Side-chain variants of a minibinder against a YchJ-like NTF2-like domain

This site on the bacterial YchJ-like middle NTF2-like domain-containing protein posed a mixed chemical problem. Aromatic rings lay among charged side chains and the exposed backbone of loops, so covering nonpolar surface could also strip water from polar groups. The binder was a helical protein of 89 residues.

Target sequence: MPGTNVCWCDSGKPADQCCEAIMSGRTPAPTAEALMRSRYSAFATANAAWLRDSWHPDTRPANTSVDASVRWIGLRIAATSDGGADDETGTVEFIARCKRGGRAHRMHEISRFSRVNGRWVYVDGDVD

Starting binder sequence: DEERLSDEERERIGAQLAEAIARGDIARFRRVMRRAFREASERDLVSIGRRAIRRLRRRGFGGSAEQAFFEASLSLPMSQRQFLLAALQ

The two are predicted to dock like this:
Amino acid sequence: MPGTNVCWCDSGKPADQCCEAIMSGRTPAPTAEALMRSRYSAFATANAAWLRDSWHPDTRPANTSVDASVRWIGLRIAATSDGGADDETGTVEFIARCKRGGRAHRMHEISRFSRVNGRWVYVDGDVD
Amino acid sequence: DEERLSDEERERIGAQLAEAIARGDIARFRRVMRRAFREASERDLVSIGRRAIRRLRRRGFGGSAEQAFFEASLSLPMSQRQFLLAALQ
């Protein structure tokens, strides 16, 4: 669990200068990586509304929710491809760690992102 | 949230998931879930998962059915996995 001031996404920044600013709508995500980090934080904080709002309309489910039985304990960005401020698409490869039922689990995923009305949104992904 | 699939569709998908898990066919599990995820509501996905778990219990998984279901779900992207895992509650 991140500390009281440090962002859940392990960026090292204060949450209000990182994922909280993005999830609240105060700051648009400037890159695909920033959007991905904000979605991880949304899982960590059970922010289902942000998951829905940051999901590509063609790929999102009819409803969104967060499983409260999963505790997210770490995120590391392994690589990105495109996804910069001037790009229209991008990918983010990351490793996320969580605990459920006292067991730790590690997930390695490549997520795809695109812009909709100028904003970065999650499209889909593949687990490695 | 409303159910978007018929009872028959939910049962069929649940059966497909249980069969895939029982056979260790992760590729089939992923294909079934990818399609279901596009068409199903959260309520549908929970029902589908519970039906799959129930079928696994009947197939002799017993108390291991939930663990097998959870482990299969690790093959899904993080965003997709969360909706299915509600079935474990």

All structures, gains, losses and ties described here were computed rather than measured. Each trial mutated the best binder so far, called the reference, and was compared with it. Mutations were always in the binder, and target residues are labelled as such.

1. R81Q and Q82D altered helix 5, where R81 had rested on target M107, and Q82 had touched target F43 and hydrogen-bonded to the backbone of target D67. The pair likely left predicted complex formation unaffected and was not kept. Q81 only grazed target W72 and M107, while D82 stayed against target F43 and made a backbone hydrogen bond with target S65. One polar contact may simply have replaced another.

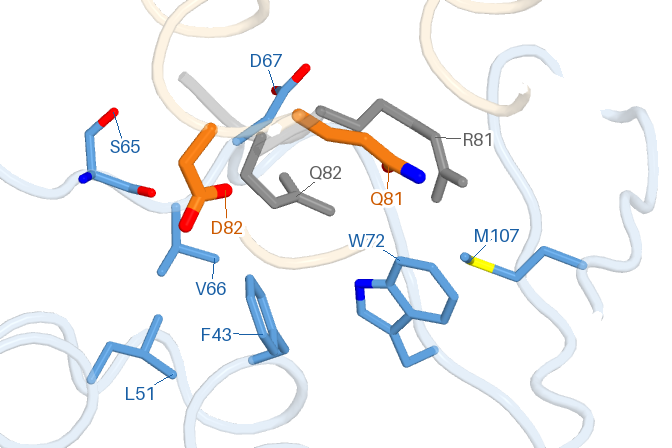
R81Q and Q82D, with old side chains gray, new ones orange, and target residues including F43, S65, D67, W72 and M107 blue. Throughout, dashed lines are the polar contacts of just the one model drawn; only those that persist from model to model count as bonds in the text.

2. Q82F alone replaced the amide that had reached target F43 and D67. This form of the binder was predicted to grip just as tightly, so the start remained the reference. The ring lay against target V70, W72, C98 and M107, perhaps repaying the lost hydrogen bond with nonpolar contact.

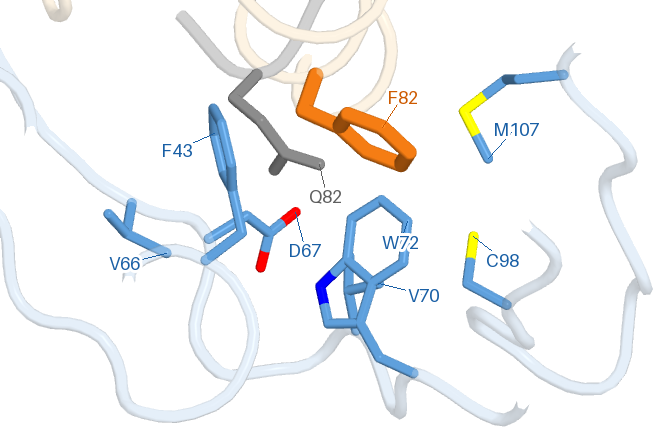
Q82F among target F43, D67, V70, W72, C98 and M107.

3. E42K and S75T came together. E42 in helix 3 had hydrogen-bonded to target S65, and S75 in helix 4 had brushed target V127. Computed affinity was neither raised nor lowered, and neither mutation was retained. K42 met target S65 without the hydrogen bond, which apparently mattered little, and T75 remained peripheral.

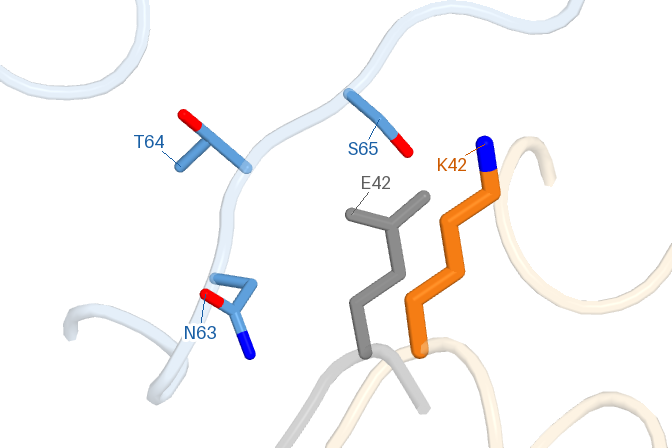
E42K beside target N63, T64 and S65.

4. D1H changed the first residue, which had skimmed target N63, and R81L replaced the arginine lying on target M107. With both, predicted affinity rose sharply, and this variant became the reference. H1 had no lasting target contact, whereas L81 settled against target W72. Binder F70 and L85 also reached target V70, and binder Q67 hydrogen-bonded to target R100. A nonpolar side chain against the indole was the likelier cause, although R81L was not tested alone.

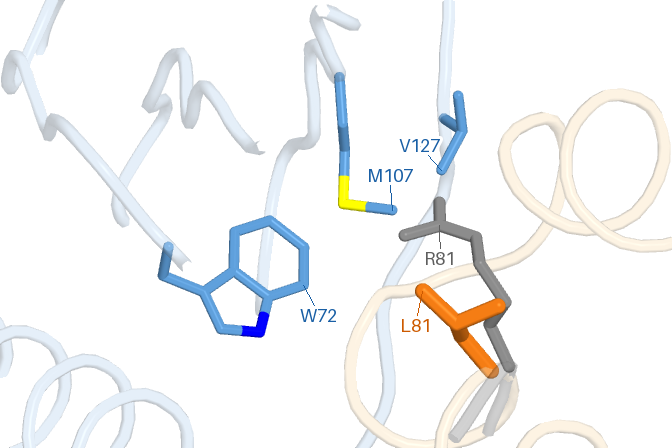
R81L with target W72, M107 and V127.

5. S64R changed a helix 4 residue with no steady partner, while Q82F replaced the glutamine against target F43. The prediction was a probably worse binder, which was set aside. R64 stayed out of contact, and F82 now met target F43, L51, T64, S65 and V66. These contacts did not explain the decline.

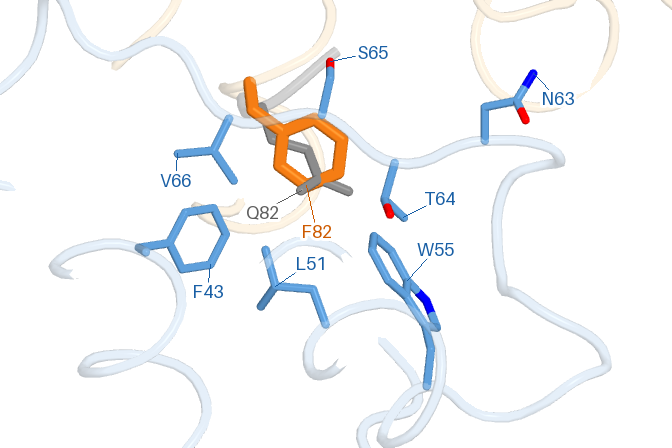
Q82F among target F43, L51, T64, S65 and V66.

6. Q67F and F70I altered helix 4. Q67 had hydrogen-bonded to target R100 and H105, and F70 had lain against both and against target V70. The mutations made the binder bind far worse in the model and were dropped. F67 scarcely reached target R100, which was also the only partner left to I70. Losing the amide's bonds, the ring's broad face, or both plausibly loosened this edge.

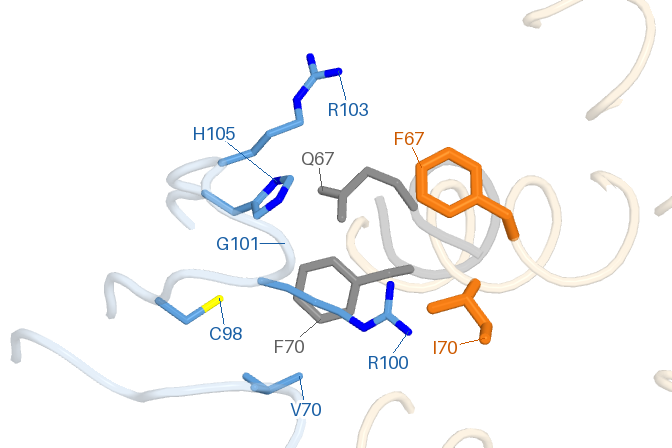
Q67F and F70I facing target V70, R100, R103 and H105.

7. L81M and A86P lay in helix 5, where L81 had touched target W72 and A86 had no stable contact. The pair likely favored complex formation, as computed, and both were carried forward. M81 remained on target W72, P86 lightly met target D67, and binder Q67 gained target R103. Flexible methionine may have fitted the indole better, or proline may have adjusted the end of the helix.

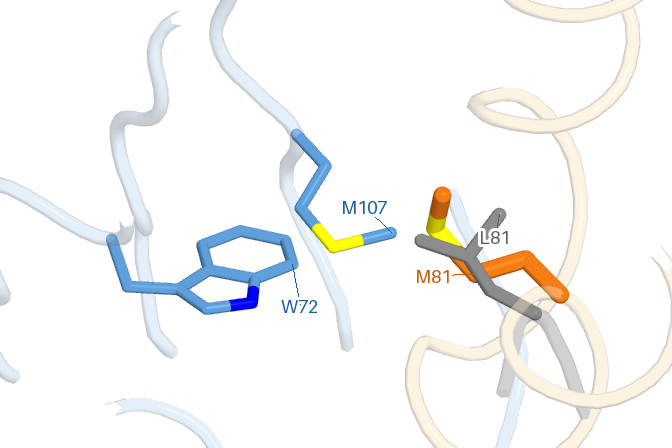
L81M next to target W72 and M107.

8. R30W removed a helix 2 arginine hydrogen-bonded to the backbone of target V127. M78W enlarged a helix 5 residue nested among target Y40, F43, W72, F94 and M107. This form was predicted to grip less tightly and was discarded. W30 had no steady partner. W78 kept a backbone hydrogen bond with target E109 but lost target Y40, and neighbouring binder S79 lost target R39 and W55. The indole may have been too bulky, though the missing arginine could also have contributed.

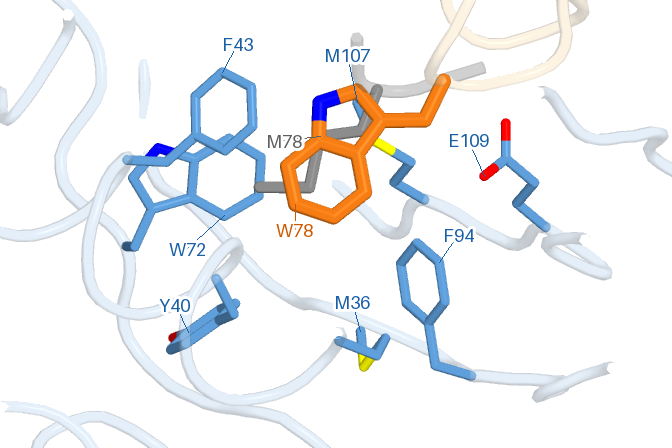
M78W among target Y40, F43, W72, F94, M107 and E109.

9. The single mutation E42H replaced a glutamate then resting on target N63. Relative to the reference, modelled affinity was lowered, so E42 stayed. Histidine made only glancing contact with target N63. Poorer reach to this loop seemed a better explanation than lost negative charge, since the long lysine had been tolerated in trial 3.

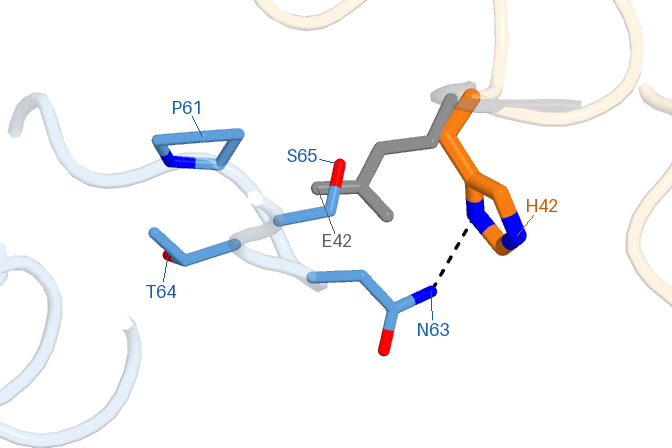
E42H beside target P61, N63, T64 and S65.

10. F83R replaced a helix 5 ring that had lain on target W55, P61 and T64. With it, predicted affinity rose, giving a new reference. R83 preserved contact with target P61 and hydrogen-bonded to the backbone of target T59. Elsewhere, binder R30 formed a salt bridge with target D128, and binder E42 bonded to the backbone of target A62. Arginine probably suited this loop by offering both an aliphatic stem and a donor for exposed carbonyl oxygen.

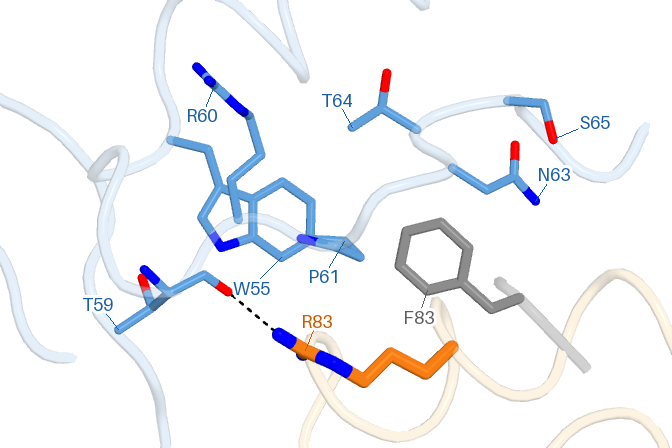
F83R with target W55, T59, P61 and T64.

11. Q82F was made in this new setting, where Q82 had touched target W55, P61 and T64 and bonded to the backbone of target N63 and S65. It was computed to be a probably neutral change and was not adopted. F82 kept the first group of neighbours and added target F43, L51 and V66, so wider packing seemingly balanced the lost hydrogen bonds.

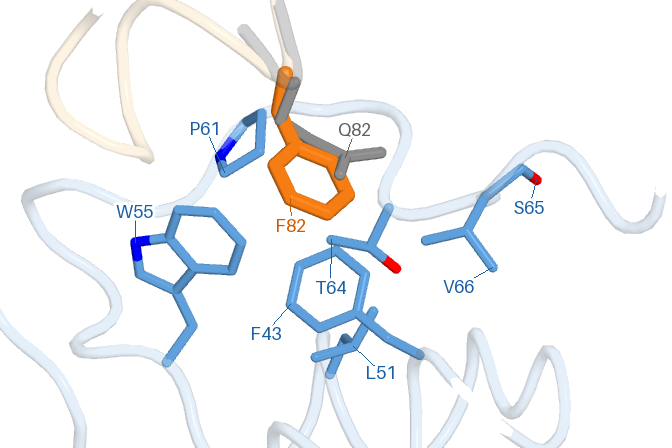
Q82F among target F43, L51, W55, P61, T64 and V66.

12. A27R, at a helix 2 position clear of the target, accompanied Q82F, which again removed the glutamine bonded to target N63 and S65. The binder was predicted to bind no differently, and the reference stood. R27 found no steady partner and F82 sat as in trial 11, suggesting that the added charge was of little consequence.

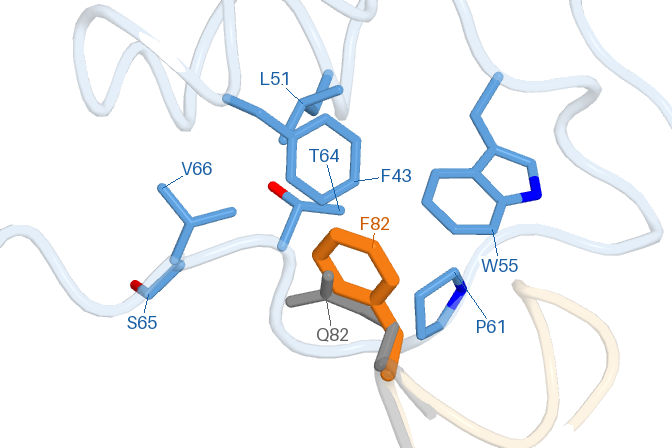
Q82F, in the variant carrying A27R, with target F43, L51, W55 and P61.

13. L74N and L85T made two leucines polar. L74 in helix 4 had leaned on target H105, and L85 in helix 5 on target D67. The pair likely disfavored complex formation, by a large predicted margin, and was rejected. Each new side chain hydrogen-bonded to its predecessor's partner, but the binder shifted on the target. Such bonds compete with water and probably failed to repay the lost nonpolar packing.

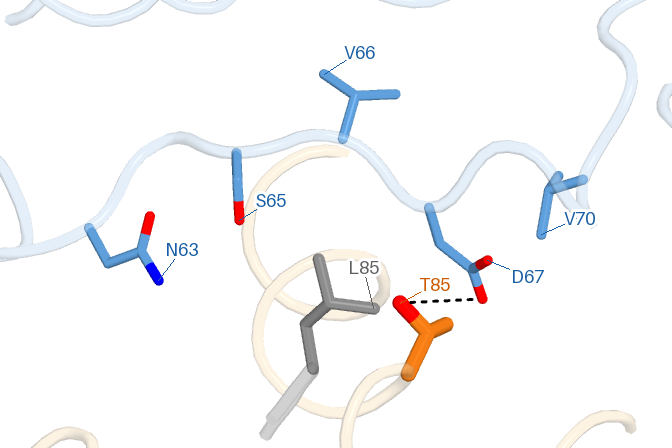
L85T near target S65, V66, D67 and V70.

14. E66R changed a helix 4 residue at the fringe of target R100, and S79E changed a helix 5 serine then lightly touching target W55, Y122 and D124. This form gripped less tightly in the model and was not kept. R66 remained marginal. E79 formed a salt bridge with target R39 and a hydrogen bond with target Y122, but approached target E109, and the pose moved. Repulsion and added bulk may have outweighed the new bonds, although E66R could have shared the cost.

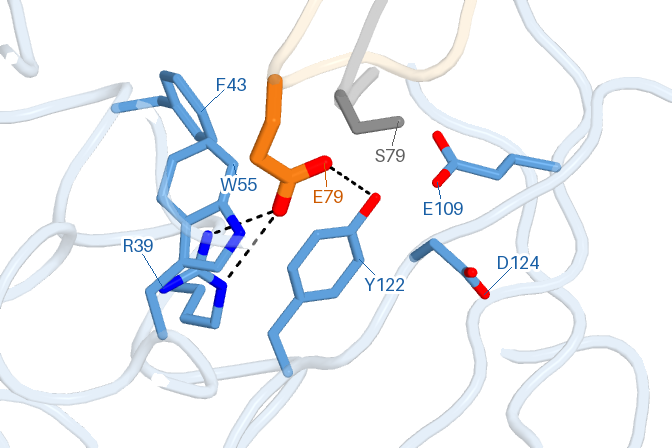
S79E among target R39, F43, W55, E109 and Y122.

15. E42I and Q67Y replaced two hydrogen-bonding residues. E42 had engaged target P61 and the backbone of target A62, and Q67 had bonded to target R100 and H105. Expected affinity was lowered, leaving the reference unchanged. I42 hardly reached target N63, Y67 lay on target R103 and H105 without those bonds, and the binder was displaced. The polar links had probably helped to position it.

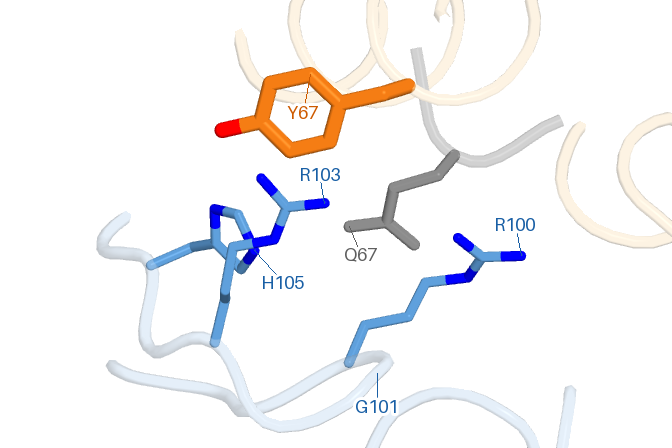
Q67Y facing target R100, G101, R103 and H105.

16. Q82N and Q89N shortened two amides. Q82 had bonded to the backbone of target N63 and S65, while terminal Q89 had just brushed target S65. With the pair, computed affinity rose, and both entered the reference. N82 touched target F43 and bonded to the backbone of target S65 and D67, and N89 grazed target D67. Binder M78 regained target Y40 and F94. The shorter amide at 82 may have seated helix 5 better, but its effect was not isolated.

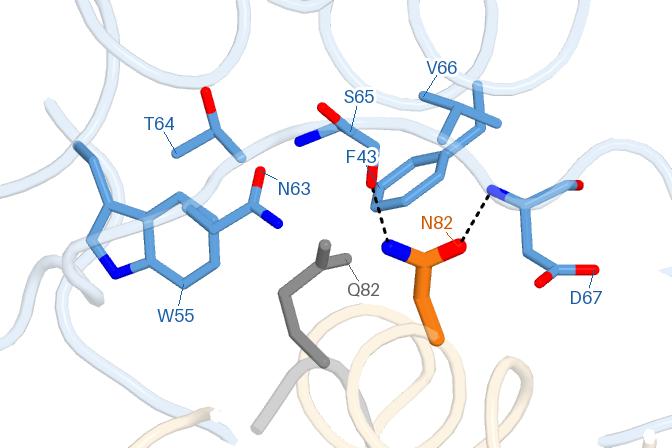
Q82N with target F43, N63, S65 and D67.

17. R30Y and L76H changed lightly engaged residues. R30 had skimmed target V127 and D128, and L76, in the loop before helix 5, target M107 and V127. The prediction was a probably much worse binder, and it was abandoned. The variant could not be placed reliably on the target, so no new contacts could be assigned and the cause remained open.

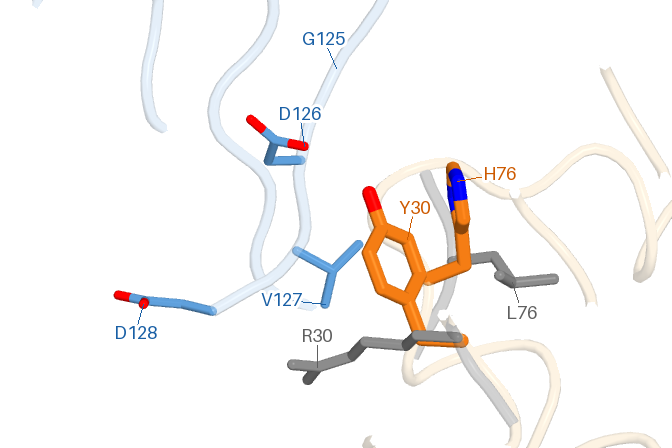
R30Y and L76H laid onto the reference pose, beside target G125, D126, V127 and D128.

18. Q67R replaced the glutamine that had bonded to target R100 and touched target R103, and L85Y replaced the leucine on target D67 and V70. Together they made the binder bind worse, as modelled, and were not retained. R67 sat close to the like charge of target R103. Y85 kept the leucine's partners, but binder M81 lost target W72. Repulsion, disturbed packing or both could have been responsible.

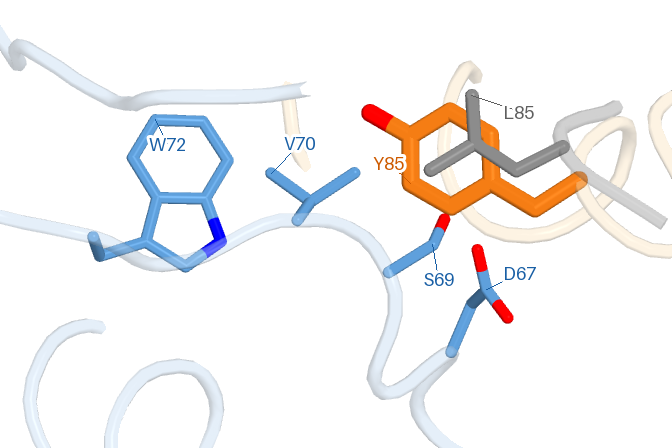
L85Y near target D67, S69, V70 and W72.

19. E66K reversed a charge in faint contact with target R100, and N82V removed the amide bonded to the backbone of target S65 and D67. The pair likely disfavored predicted complex formation and was dropped. K66 stayed peripheral, while V82 touched target F43 without the hydrogen bonds. Valine perhaps lacked the surface with which phenylalanine had offset similar losses, though a positive charge near target R100 may also have hurt.

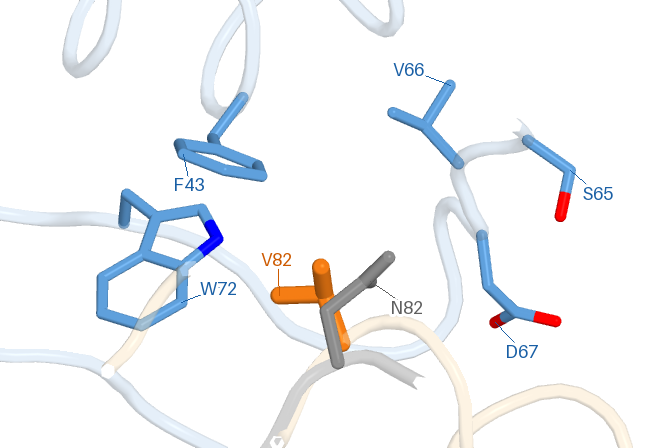
N82V among target F43, S65, V66, D67 and W72.

The best design overall was that of trial 16, which carried D1H, R81M, Q82N, F83R, A86P and Q89N relative to the start. It was predicted to bind far better than the start, with a confidently modelled interface.

Final binder sequence: HEERLSDEERERIGAQLAEAIARGDIARFRRVMRRAFREASERDLVSIGRRAIRRLRRRGFGGSAEQAFFEASLSLPMSQMNRLLPALN

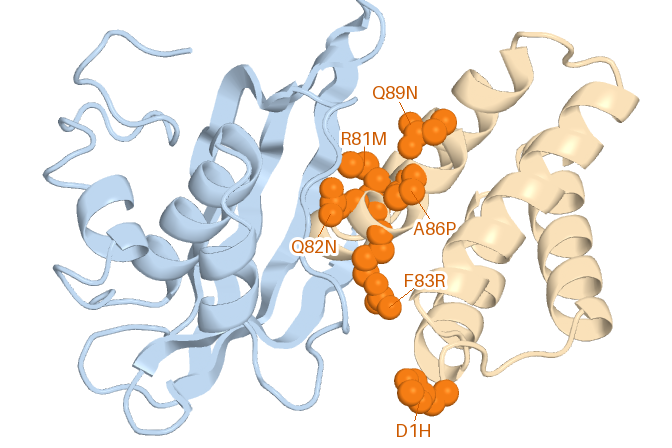
The whole final complex, with the target pale blue, the binder pale orange and side chains that differ from the start as orange spheres.

The predictions favored an interface centred on binder helix 5. M78 sat among target Y40, F43, W72, F94 and M107, with a nonpolar methionine or leucine at binder position 81 against target W72 and a leucine at 85 on target D67 and V70. Between them, the preferred residues were polar: a small serine at 79 bonded to target R39, a short amide at 82 bonded to loop backbone, and arginine at 83 beside target P61, the only gain isolated by a single mutation. On helix 4, the models favored keeping the amide of Q67, the ring of F70 and nonpolar L74 along target R100, R103 and H105. On helix 3, they favored a long side chain at 42 reaching the loop around target N63.

The changes to avoid, mostly judged in pairs, were tryptophan at 78, glutamate at 79, valine at 82, polar replacements at 74 and 85, aromatic or positive residues at 67, loss of the ring at 70, and histidine or isoleucine at 42. Positive charge at 66 and the pairing of R30Y with L76H were also disfavored. Extra contact alone did not raise predicted affinity, as phenylalanine at 82 repeatedly showed.